User: The target is the LpdD-like chaperone-like domain-containing protein from Ammoniphilus oxalaticus, and the binder is an antibody Fv. Residues are numbered sequentially along each chain, with H: and L: marking the antibody's heavy and light chains.
Target sequence: MVFDVQKLGDDYVFVITGGKAHIGASATAYYYEDQLQVEGVALPRHKEWELARELALQAAEQLGVTVTVVMGIHVDQASREMIDSIIVFVRQEMNRQLVKVGNASS
Starting antibody: VH: QVQLVESGPGLVQPSQSLSITCTVSGFTLAYANIHWVRQSPGKGLEWLGVITFDGEKHYNAAFISRLSITKDNSKSQVFFKMNSLQPNDTAVYYCDRSHTQPRPLDYWGQGTLVTVSA VL: DVLMTQSPLSLPVSLGDQASISCRSSQTLLDSDGNNYLEWYLQKPGQSPKLLIYKASNRYYGVPDRFSGSGSGTDFTLKISRVEAEDLGVYYCFQSLQYPRTFGGGTKLEIK

Here is the predicted structure of the unmutated complex.
């Protein structure tokens, strides 16, 4: 599992990949009229949309800026237990990355 | 929709402790920083401290010996305690939200007046 | 601690006038990221302070464009191009660069 974090001005892009990765989903969360919004793309036969959406919303709320999450995680014949473990790991790693980014201020 | 509400005792006798509860809604407390600020006629607005999203605390040095901030994310509540109050601690006390970036105090509670009498 | 000094203490105006409020900090508020961590708040009578400007020049949501912030480093200005009745109250500058966070002493905008 790889988290690649890019700053774009004050905003952030997170690229989350694992296994035989292809782009499965992207989600952009942002504030419009002080209300958190999210939009994005879910490619066919990919379930990453809900997790990408969740993580984008979390990061945008916490950081207070626009956040894009691009997700591509593919594991051949993954069991439900393996999928659930991946989700838990990804959520935990997002939390660690948000602490790291939040504490980078001088 | 974002709301912070302070609930405090109103009147406190000298040397006693002050406890204020900040109840929040319309945002996720676990992702937010919550600051405490007071306002008095003699000293204006004073920043007292913050509890960060991950539970770290930073206190103004002038208050660090008598100030404690804690929270319960599951109840959406932040708890402010200050010991050894004196009459010059009479002020309106606010809880305020910030994100981790940008840093402004973008939502304020209505404030609660605390009066310390003789 | 970063000392924040506002001037004037009181600013009497007529409706429709331009108003200008100064804030100076004892240390630079310009961070290595290129942003000035300086905010402006308005407190109307009987209300909590409300955010107007963040990072020196960015208007918060719902703030009319007659409000503008400028400055860098240690010297900052809030301008109101055409004062309206709802603009009356006390304006505070605030630095968010370092702990402790600190406020200016306030500037009261009032009718002549």
């Amino acid at each position: 599992m790889v988290f690649d974090v890019q700053k774009l001005g004050d905003d952030y892009v997170f690229v989350i990949t694992g296994g035989k990765a292809h782009i499965g989903a992207s989600a952009t969360a942002y504030y419009y009229e002080d209300q958190l919004q999210v939009e994005g793309v879910a490619l066919p036969r990919h379930k990453e949309w809900e997790l990408a959406r969740e993580l984008a919303l979390q990061a945008a709320e916490q950081l207070g800026v626009t956040v894009t999450v691009v997700m591509g995680i593919h594991v051949d014949q993954a069991s439900r237990e393996m999928i659930d473990s991946i989700i838990v790991f990804v959520r935990q790693e997002m939390n660690r990355q948000l602490v790291k980014v939040g504490n980078a201020s001088s | 929709q974002v709301q912070l509400v302070e609930s405090g005792p109103g009147l406190v006798q000298p040397s006693q402790s002050l406890s204020i509860t900040c109840t929040v809604s319309g945002f996720t407390l676990a992702y937010a920083n919550i600051h405490w600020v007071r306002q008095s006629p003699g000293k204006g607005l004073e920043w007292l401290g913050v509890i960060t999203f991950d539970g770290e605390k930073h206190y103004n040095a002038a208050f660090i010996s008598r100030l404690s901030i804690t929270k319960d994310n599951s109840k959406s509540q932040v708890f402010f305690k200050m010991n050894s109050l004196q009459p010059n601690d009479t002020a309106v006390y606010y809880c305020d939200r910030s994100h981790t970036q940008p840093r402004p105090l973008d939502y304020w509670g209505q404030g609660t007046l605390v009066t310390v009498s003789a | 601690d970063v000392l924040m000094t506002q001037s004037p203490l009181s600013l009497p105006v007529s409706l429709g006038d331009q108003a200008s409020i100064s804030c100076r900090s004892s240390q630079t508020l310009l961070d290595s990221d290129g942003n000035n961590y300086l905010e402006w708040y308005l407190q109307k009578p009987g209300q909590s302070p409300k955010l107007l400007i963040y990072k020196a020049s960015n208007r918060y949501y719902g703030v009319p464009d007659r409000f503008s912030g400028s400055g860098s480093g240690t010297d900052f200005t809030l301008k109101i191009s055409r004062v309206e009745a709802e603009d009356l109250g006390v304006y505070y500058c605030f630095q968010s660069l370092q702990y402790p966070r600190t406020f200016g002493g306030g500037t009261k905008l009032e009718i002549k």
Every structure here is computed, and so is every effect on binding, judged by how a structure prediction model scored the interface; none of it is measured.

User: The first trial is at L:60, in the second light-chain loop, CDR-L2. I need a binder at least as good as the working design, which for now is the starting antibody. Does the L:Tyr60→Arg variant clear that bar?

Expert: Yes, it is predicted to surpass it. In the starting model L:Tyr60 only skims the target's Asp34, while L:Arg60 forms a salt bridge with it. There is a cost: H:Tyr107, which hydrogen-bonds to Asp34 and packs against it at the start, loses both contacts. A likely reason for the net gain is charge, since a positive side chain suits an acidic residue. L:Arg60 is carried forward.

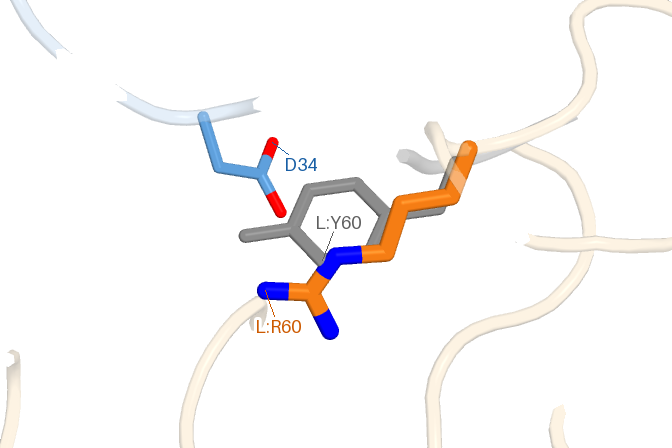
Close-up of L:Tyr60→Arg beside the target's Asp34, with the old side chain in gray, the new one in orange and the target in blue. Each close-up shows one of several predicted models, with close polar atoms joined by dashes; the text counts only contacts that most of the models share.

User: The next trial makes two substitutions together in the third heavy-chain loop, CDR-H3: H:Pro102→Arg and H:Tyr107→Lys. Should I expect the pair to leave binding to the target intact, or change it?

Expert: Change it, for the better, and by a large predicted margin. H:Pro102 packs on the target's Gly64; H:Arg102 keeps that packing and adds a backbone-to-backbone hydrogen bond with Leu63. H:Tyr107 is by now just grazing Asp34, and H:Lys107 makes a salt bridge with it. Nearby, H:Thr100 also comes to pack on the target's Gln62. The new charge pairing at Asp34 probably helps, but the two changes arrive together, so neither can claim the gain. Both join the working design.

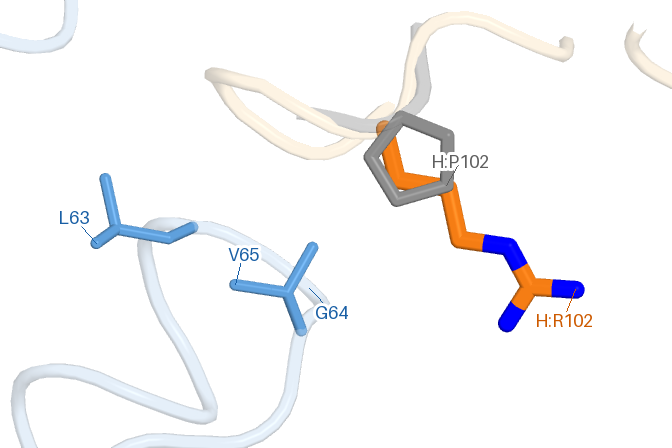
Close-up of H:Pro102→Arg and H:Tyr107→Lys, with the target's Leu63, Gly64 and Val65 drawn.

User: Now the first heavy-chain loop, CDR-H1. Compare the H:Tyr31→Ile variant with the working design: which is predicted to bind the target more tightly?

Expert: The working design, by a wide predicted margin. H:Tyr31 lies across the target's Gln58, Glu61 and Gln62. H:Ile31 still packs on Glu61 and Gln62 but no longer reaches Gln58. Isoleucine is smaller and has no aromatic ring, so it probably covers this patch less well. H:Tyr31 stays.

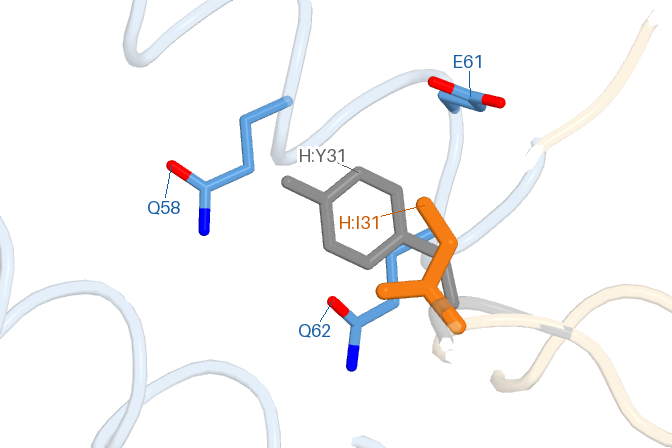
Close-up of H:Tyr31→Ile, with the target's Gln58, Glu61 and Gln62 drawn.

User: Back in CDR-H3, one residue along from H:Arg102. If we swap in the H:Arg103→Lys variant, does the binder hold onto the target any differently?

Expert: Not really; the prediction is about the same as before. The side chain of H:Arg103 hydrogen-bonds to the backbone of the target's Ser105, whereas H:Lys103 merely sits near Ser105 and Ser106. Losing that bond has little predicted effect, perhaps because lysine keeps the length and positive charge. With no gain to justify it, the substitution is not carried forward, and H:Arg103 remains.

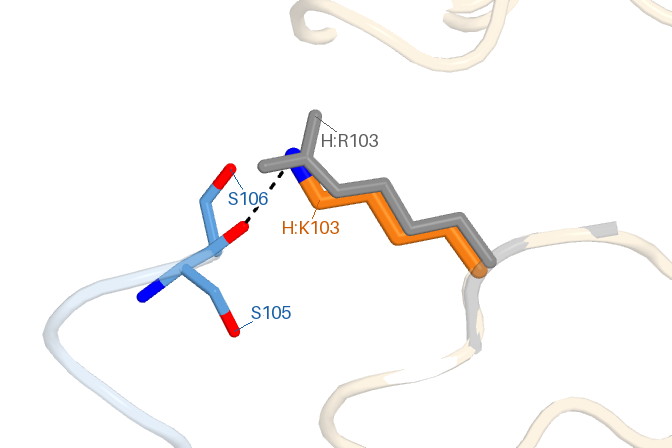
Close-up of H:Arg103→Lys, with the target's Ser105 and Ser106 drawn.

User: H:101 is also in CDR-H3. I need a binder at least as good as the working design. Does the H:Gln101→Gly variant clear that bar?

Expert: Yes, it roughly matches it, by prediction. That is surprising given what goes. H:Gln101 hydrogen-bonds to the target's Tyr12 and Ser105, packs on Tyr12, Leu63 and Val101, and pairs backbone to backbone with Leu63. H:Gly101, with no side chain, keeps only a backbone pairing, now with Gly102. The neighbors shift too: H:Arg102 leaves Leu63 and Gly64 to pack on Ser105, and H:Arg103 hydrogen-bonds to the backbone of Gly64. These new contacts may offset the losses. The working design keeps H:Gln101.

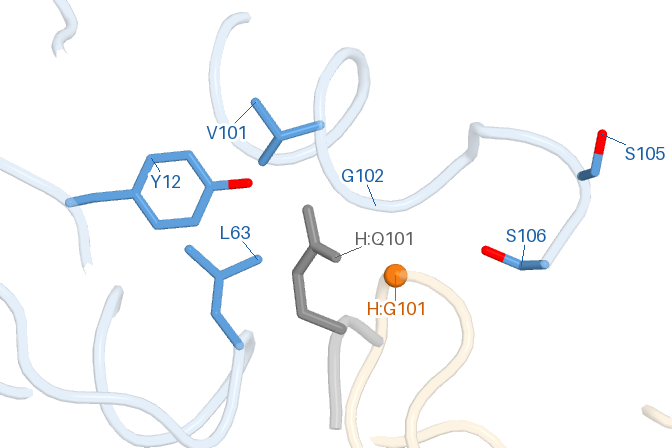
Close-up of H:Gln101→Gly, with the target's Tyr12, Leu63, Val101, Gly102, Ser105 and Ser106 drawn.

User: Next is H:27, in CDR-H1. Should I expect H:Phe27→Asn to leave binding to the target intact, or change it?

Expert: Change it, for the worse, according to the prediction. Yet H:Phe27 has only marginal contact with the target's Glu61, and H:Asn27 gains a hydrogen bond to it. The contacts therefore don't explain the result. One possibility is that the loop itself misses the large, greasy aromatic ring. H:Phe27 stays.

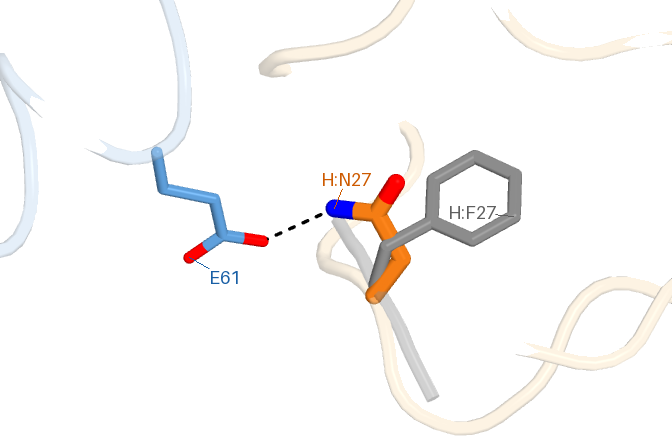
Close-up of H:Phe27→Asn, with the target's Glu61 drawn.

User: Let's return to L:60, which is arginine in the working design. Compare the L:Arg60→Tyr variant with the working design: which is predicted to bind the target more tightly?

Expert: The L:Arg60→Tyr variant is predicted to be the better binder. The salt bridge from L:Arg60 to the target's Asp34 gives way to a hydrogen bond from L:Tyr60, and the neighboring L:Tyr61 now packs on Asp34 as well. This reverses the first trial's preference, but the surroundings have changed: H:Lys107 now supplies a positive charge at Asp34, so a second one may be redundant. L:Tyr60 returns to the working design.

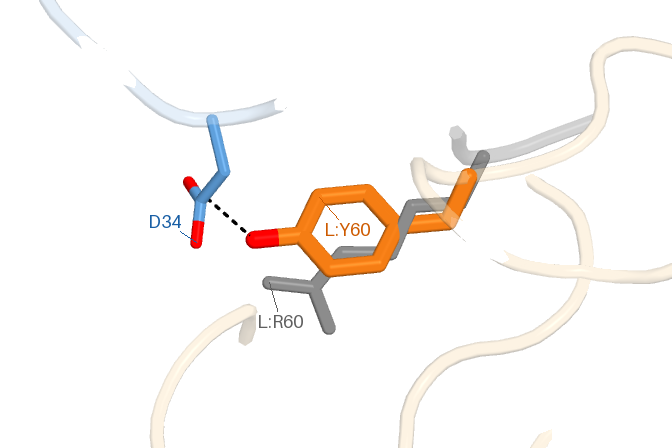
Close-up of L:Arg60→Tyr, with the target's Asp34 drawn.

User: On to H:99, near the start of CDR-H3. If we swap in the H:His99→Lys variant, does the binder hold onto the target any differently?

Expert: Yes, it loses hold, and the predicted drop is large. H:His99 packs on the target's Tyr31, Leu63 and Gly64, and its side chain hydrogen-bonds to the backbone of Glu61. H:Lys99 keeps the packing on Tyr31 and Gly64 but loses both Leu63 and the hydrogen bond. A flexible, charged chain seems a poor stand-in for a compact aromatic ring that can also hydrogen-bond. H:His99 stays.

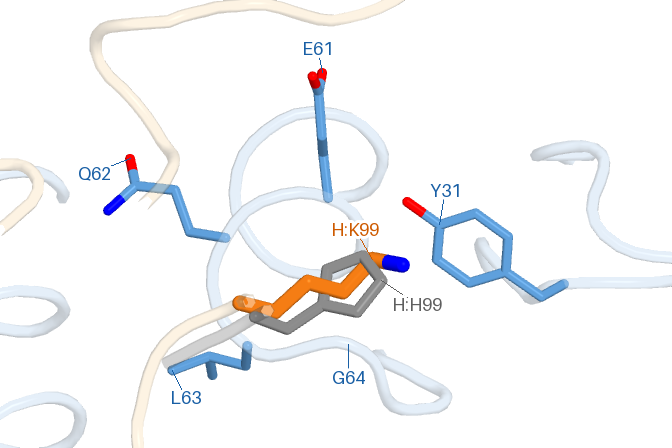
Close-up of H:His99→Lys, with the target's Tyr31, Glu61, Gln62, Leu63 and Gly64 drawn.

User: What about a greasy side chain at H:103? I need a binder at least as good as the working design. Does the H:Arg103→Ile variant clear that bar?

Expert: No, it is predicted to fall short. In the current model H:Arg103 packs on the target's Ala104 and its side chain hydrogen-bonds to that residue's backbone. H:Ile103 has no lasting contact with the target. Lysine was tolerated here, so the position probably favors a long, polar, positively charged chain over a short, greasy one. H:Arg103 is kept.

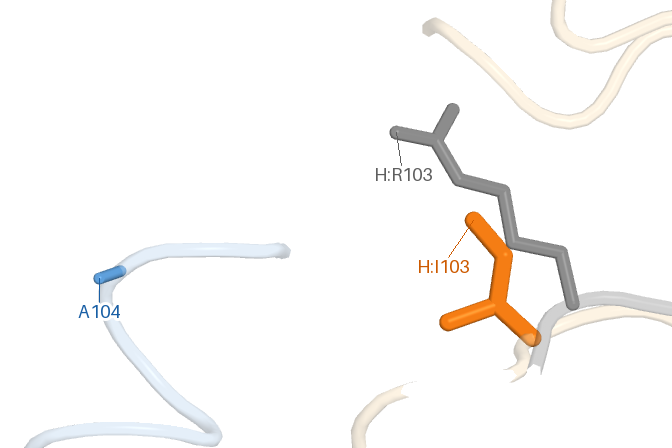
Close-up of H:Arg103→Ile, with the target's Ala104 drawn.

User: H:100 sits in the middle of these CDR-H3 contacts. Should I expect H:Thr100→Tyr to leave binding to the target intact, or change it?

Expert: Change it, much for the worse, by prediction. H:Thr100 pairs backbone to backbone with the target's Gln62 and Ala104, packs on Gln62, and uses its side chain to hydrogen-bond to the backbone of Gln62. With H:Tyr100 the model cannot settle on a reliable placement, so its contacts can't be read. Tyrosine's bulk is the likely problem where a small residue fits closely. H:Thr100 stays.

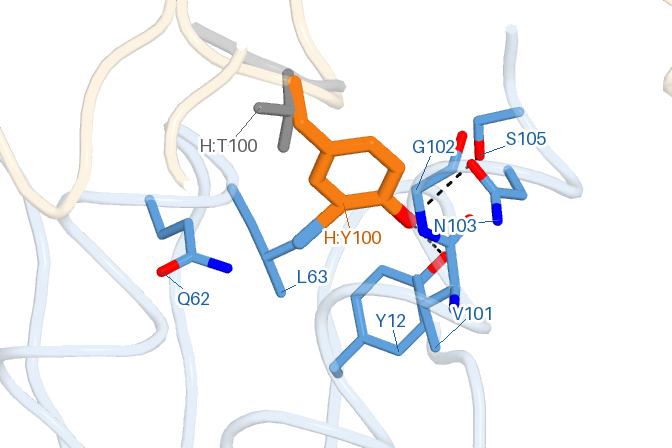
Close-up of H:Thr100→Tyr, with the target's Tyr12, Gln62, Leu63, Val101, Gly102, Asn103 and Ser105 drawn.

User: Now the third light-chain loop, CDR-L3. Compare the L:Tyr99→Trp variant with the working design: which is predicted to bind the target more tightly?

Expert: Neither; they look about equivalent in the prediction. L:Tyr99 packs on the target's Ser105, and so does L:Trp99. Both are large aromatics, which probably explains why one can replace the other. The working design keeps L:Tyr99.

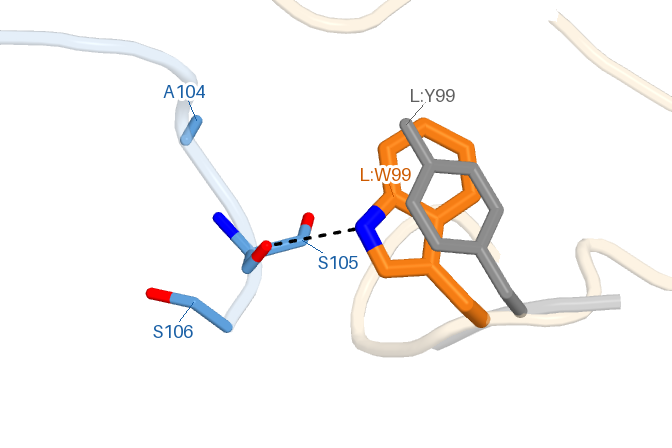
Close-up of L:Tyr99→Trp, with the target's Ala104, Ser105 and Ser106 drawn.

User: Let's try an uncharged chain at H:99. If we swap in the H:His99→Met variant, does the binder hold onto the target any differently?

Expert: Yes, it loses hold, again with a large predicted drop. H:His99 has the same contacts as before, with Tyr31, Leu63, Gly64 and the backbone of Glu61 on the target. H:Met99 leaves the model without a dependable pose. Since lysine and methionine both fail by prediction, removing the charge is not enough; neither offers histidine's polar aromatic ring. H:His99 stays.

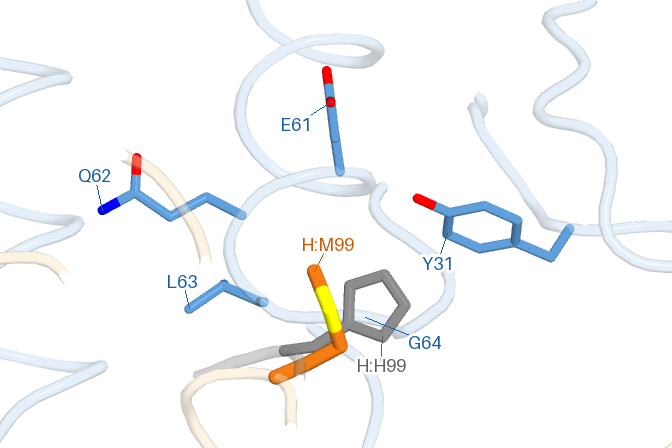
Close-up of H:His99→Met, with the target's Tyr31, Glu61, Gln62, Leu63 and Gly64 drawn.

User: And a residue closer to threonine's size at H:100? I need a binder at least as good as the working design. Does the H:Thr100→Val variant clear that bar?

Expert: No, it falls short in the prediction, though less severely than tyrosine did. H:Val100 keeps the backbone pairing with the target's Gln62 and the packing on it, and adds packing on Leu63 and Gly102. It loses the pairing with Ala104 and the side-chain hydrogen bond to the backbone of Gln62. Elsewhere, H:Arg103 bonds to the backbone of Ser105 and L:Asn35 to Asp10, while L:Tyr60 loses Asp34. Valine nearly matches threonine in size but lacks its hydroxyl, which is probably what is missed. H:Thr100 stays.

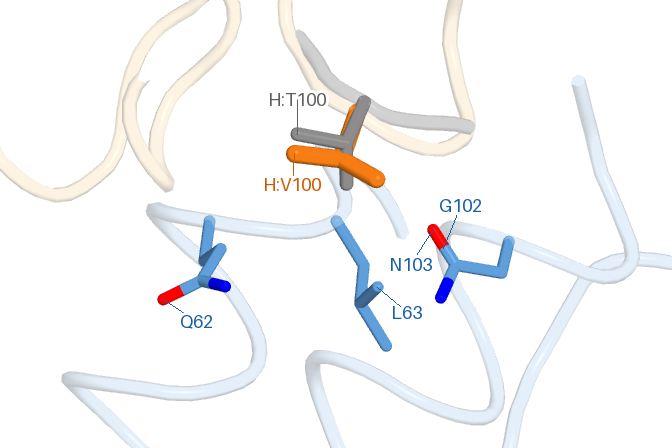
Close-up of H:Thr100→Val, with the target's Gln62, Leu63, Gly102 and Asn103 drawn.

User: Another pair, this time across both chains: H:Arg102→Ser in CDR-H3 and L:Leu97→Pro in CDR-L3. Should I expect them to leave binding to the target intact, or change it?

Expert: Change it, for the worse, by prediction. H:Arg102 pairs with the backbone of the target's Leu63 and packs on Gly64; H:Ser102 is left with a glancing contact at Ser106. L:Leu97 had only a slight contact with Ser106, and L:Pro97 has no stable one. H:Gln101 also loses its backbone pairing with Leu63, though H:Arg103 gains a hydrogen bond to the backbone of Gly64. Serine's shorter side chain may contribute, but the trial cannot separate the two substitutions. Neither is carried forward.

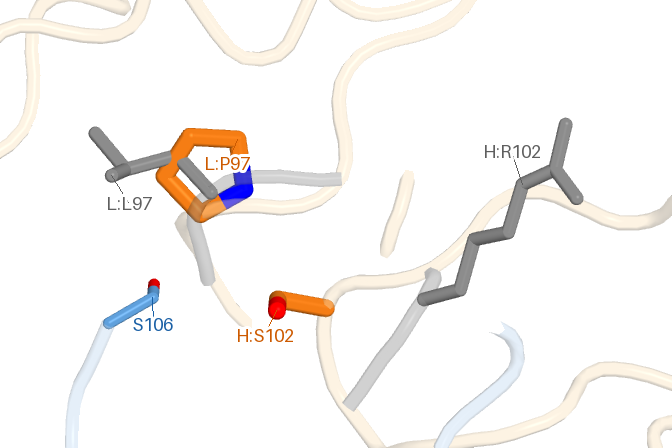
Close-up of H:Arg102→Ser and L:Leu97→Pro, with the old binder laid onto the new pose and the target's Ser106 drawn.

User: Next to L:Tyr60 in CDR-L2 is L:Tyr61. Compare the L:Tyr61→Leu variant with the working design: which is predicted to bind the target more tightly?

Expert: The working design is predicted to bind more tightly. Both L:Tyr61 and L:Leu61 pack on the target's Glu33 and Asp34, so the direct contacts don't separate them. Around them, L:Tyr60 loses its hydrogen bond to Asp34, while H:Arg103 gains contacts with Ser105. Leucine lacks tyrosine's aromatic ring and hydroxyl, which may matter beside these acidic residues. L:Tyr61 stays.

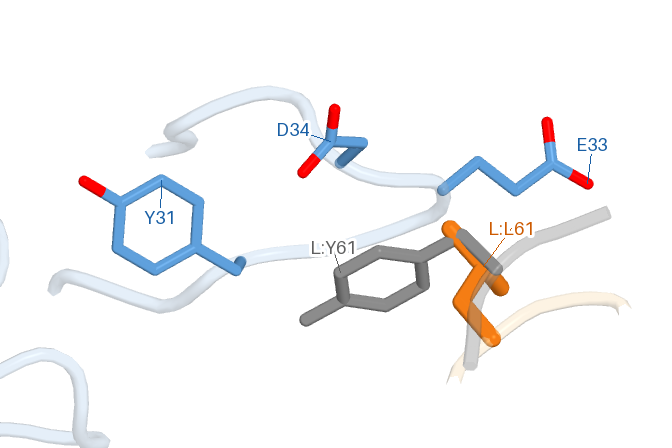
Close-up of L:Tyr61→Leu, with the target's Tyr31, Glu33 and Asp34 drawn.

User: Which design comes out best overall, and how does it differ from the start?

Expert: The best is the working design as it now stands, predicted to bind far better than the starting antibody. It differs only by H:Pro102→Arg and H:Tyr107→Lys, because L:60 went to arginine and came back to tyrosine.
Best design: VH: QVQLVESGPGLVQPSQSLSITCTVSGFTLAYANIHWVRQSPGKGLEWLGVITFDGEKHYNAAFISRLSITKDNSKSQVFFKMNSLQPNDTAVYYCDRSHTQRRPLDKWGQGTLVTVSA VL: DVLMTQSPLSLPVSLGDQASISCRSSQTLLDSDGNNYLEWYLQKPGQSPKLLIYKASNRYYGVPDRFSGSGSGTDFTLKISRVEAEDLGVYYCFQSLQYPRTFGGGTKLEIK

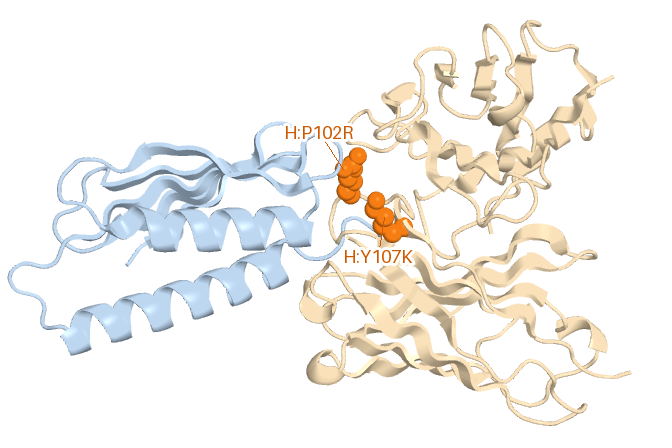
The whole final complex, with the target in pale blue, the binder in pale orange, and the side chains that differ from the start shown as orange spheres.

User: So what does this target want from a binder?

Expert: The predictions favor a CDR-H3 that fits closely along the target's 61–64 stretch. H:99 needs histidine, as both replacements tried cost a great deal. H:100 needs something small with a hydroxyl: threonine beats both bulky tyrosine and greasy valine. H:Tyr31 should keep its broad aromatic face over Gln58, Glu61 and Gln62, and H:Phe27 is worth keeping even though its contacts don't show why.

Around acidic Asp34, the predictions favor one positive charge with tyrosines beside it: H:Lys107 with L:Tyr60 and L:Tyr61. Arginine at L:60 helped only before H:Lys107 was there. H:Arg102 looks useful, but it was only ever changed alongside another residue, so its own share is uncertain.

Near Ala104 and Ser105, H:103 favors a long positive chain, arginine or lysine, over isoleucine, and L:99 accepts either tyrosine or tryptophan. H:101 is forgiving, since even glycine holds level. What to avoid, then, is bulk at H:100, loss of the histidine at H:99, and greasy replacements where a polar or aromatic side chain is doing the work.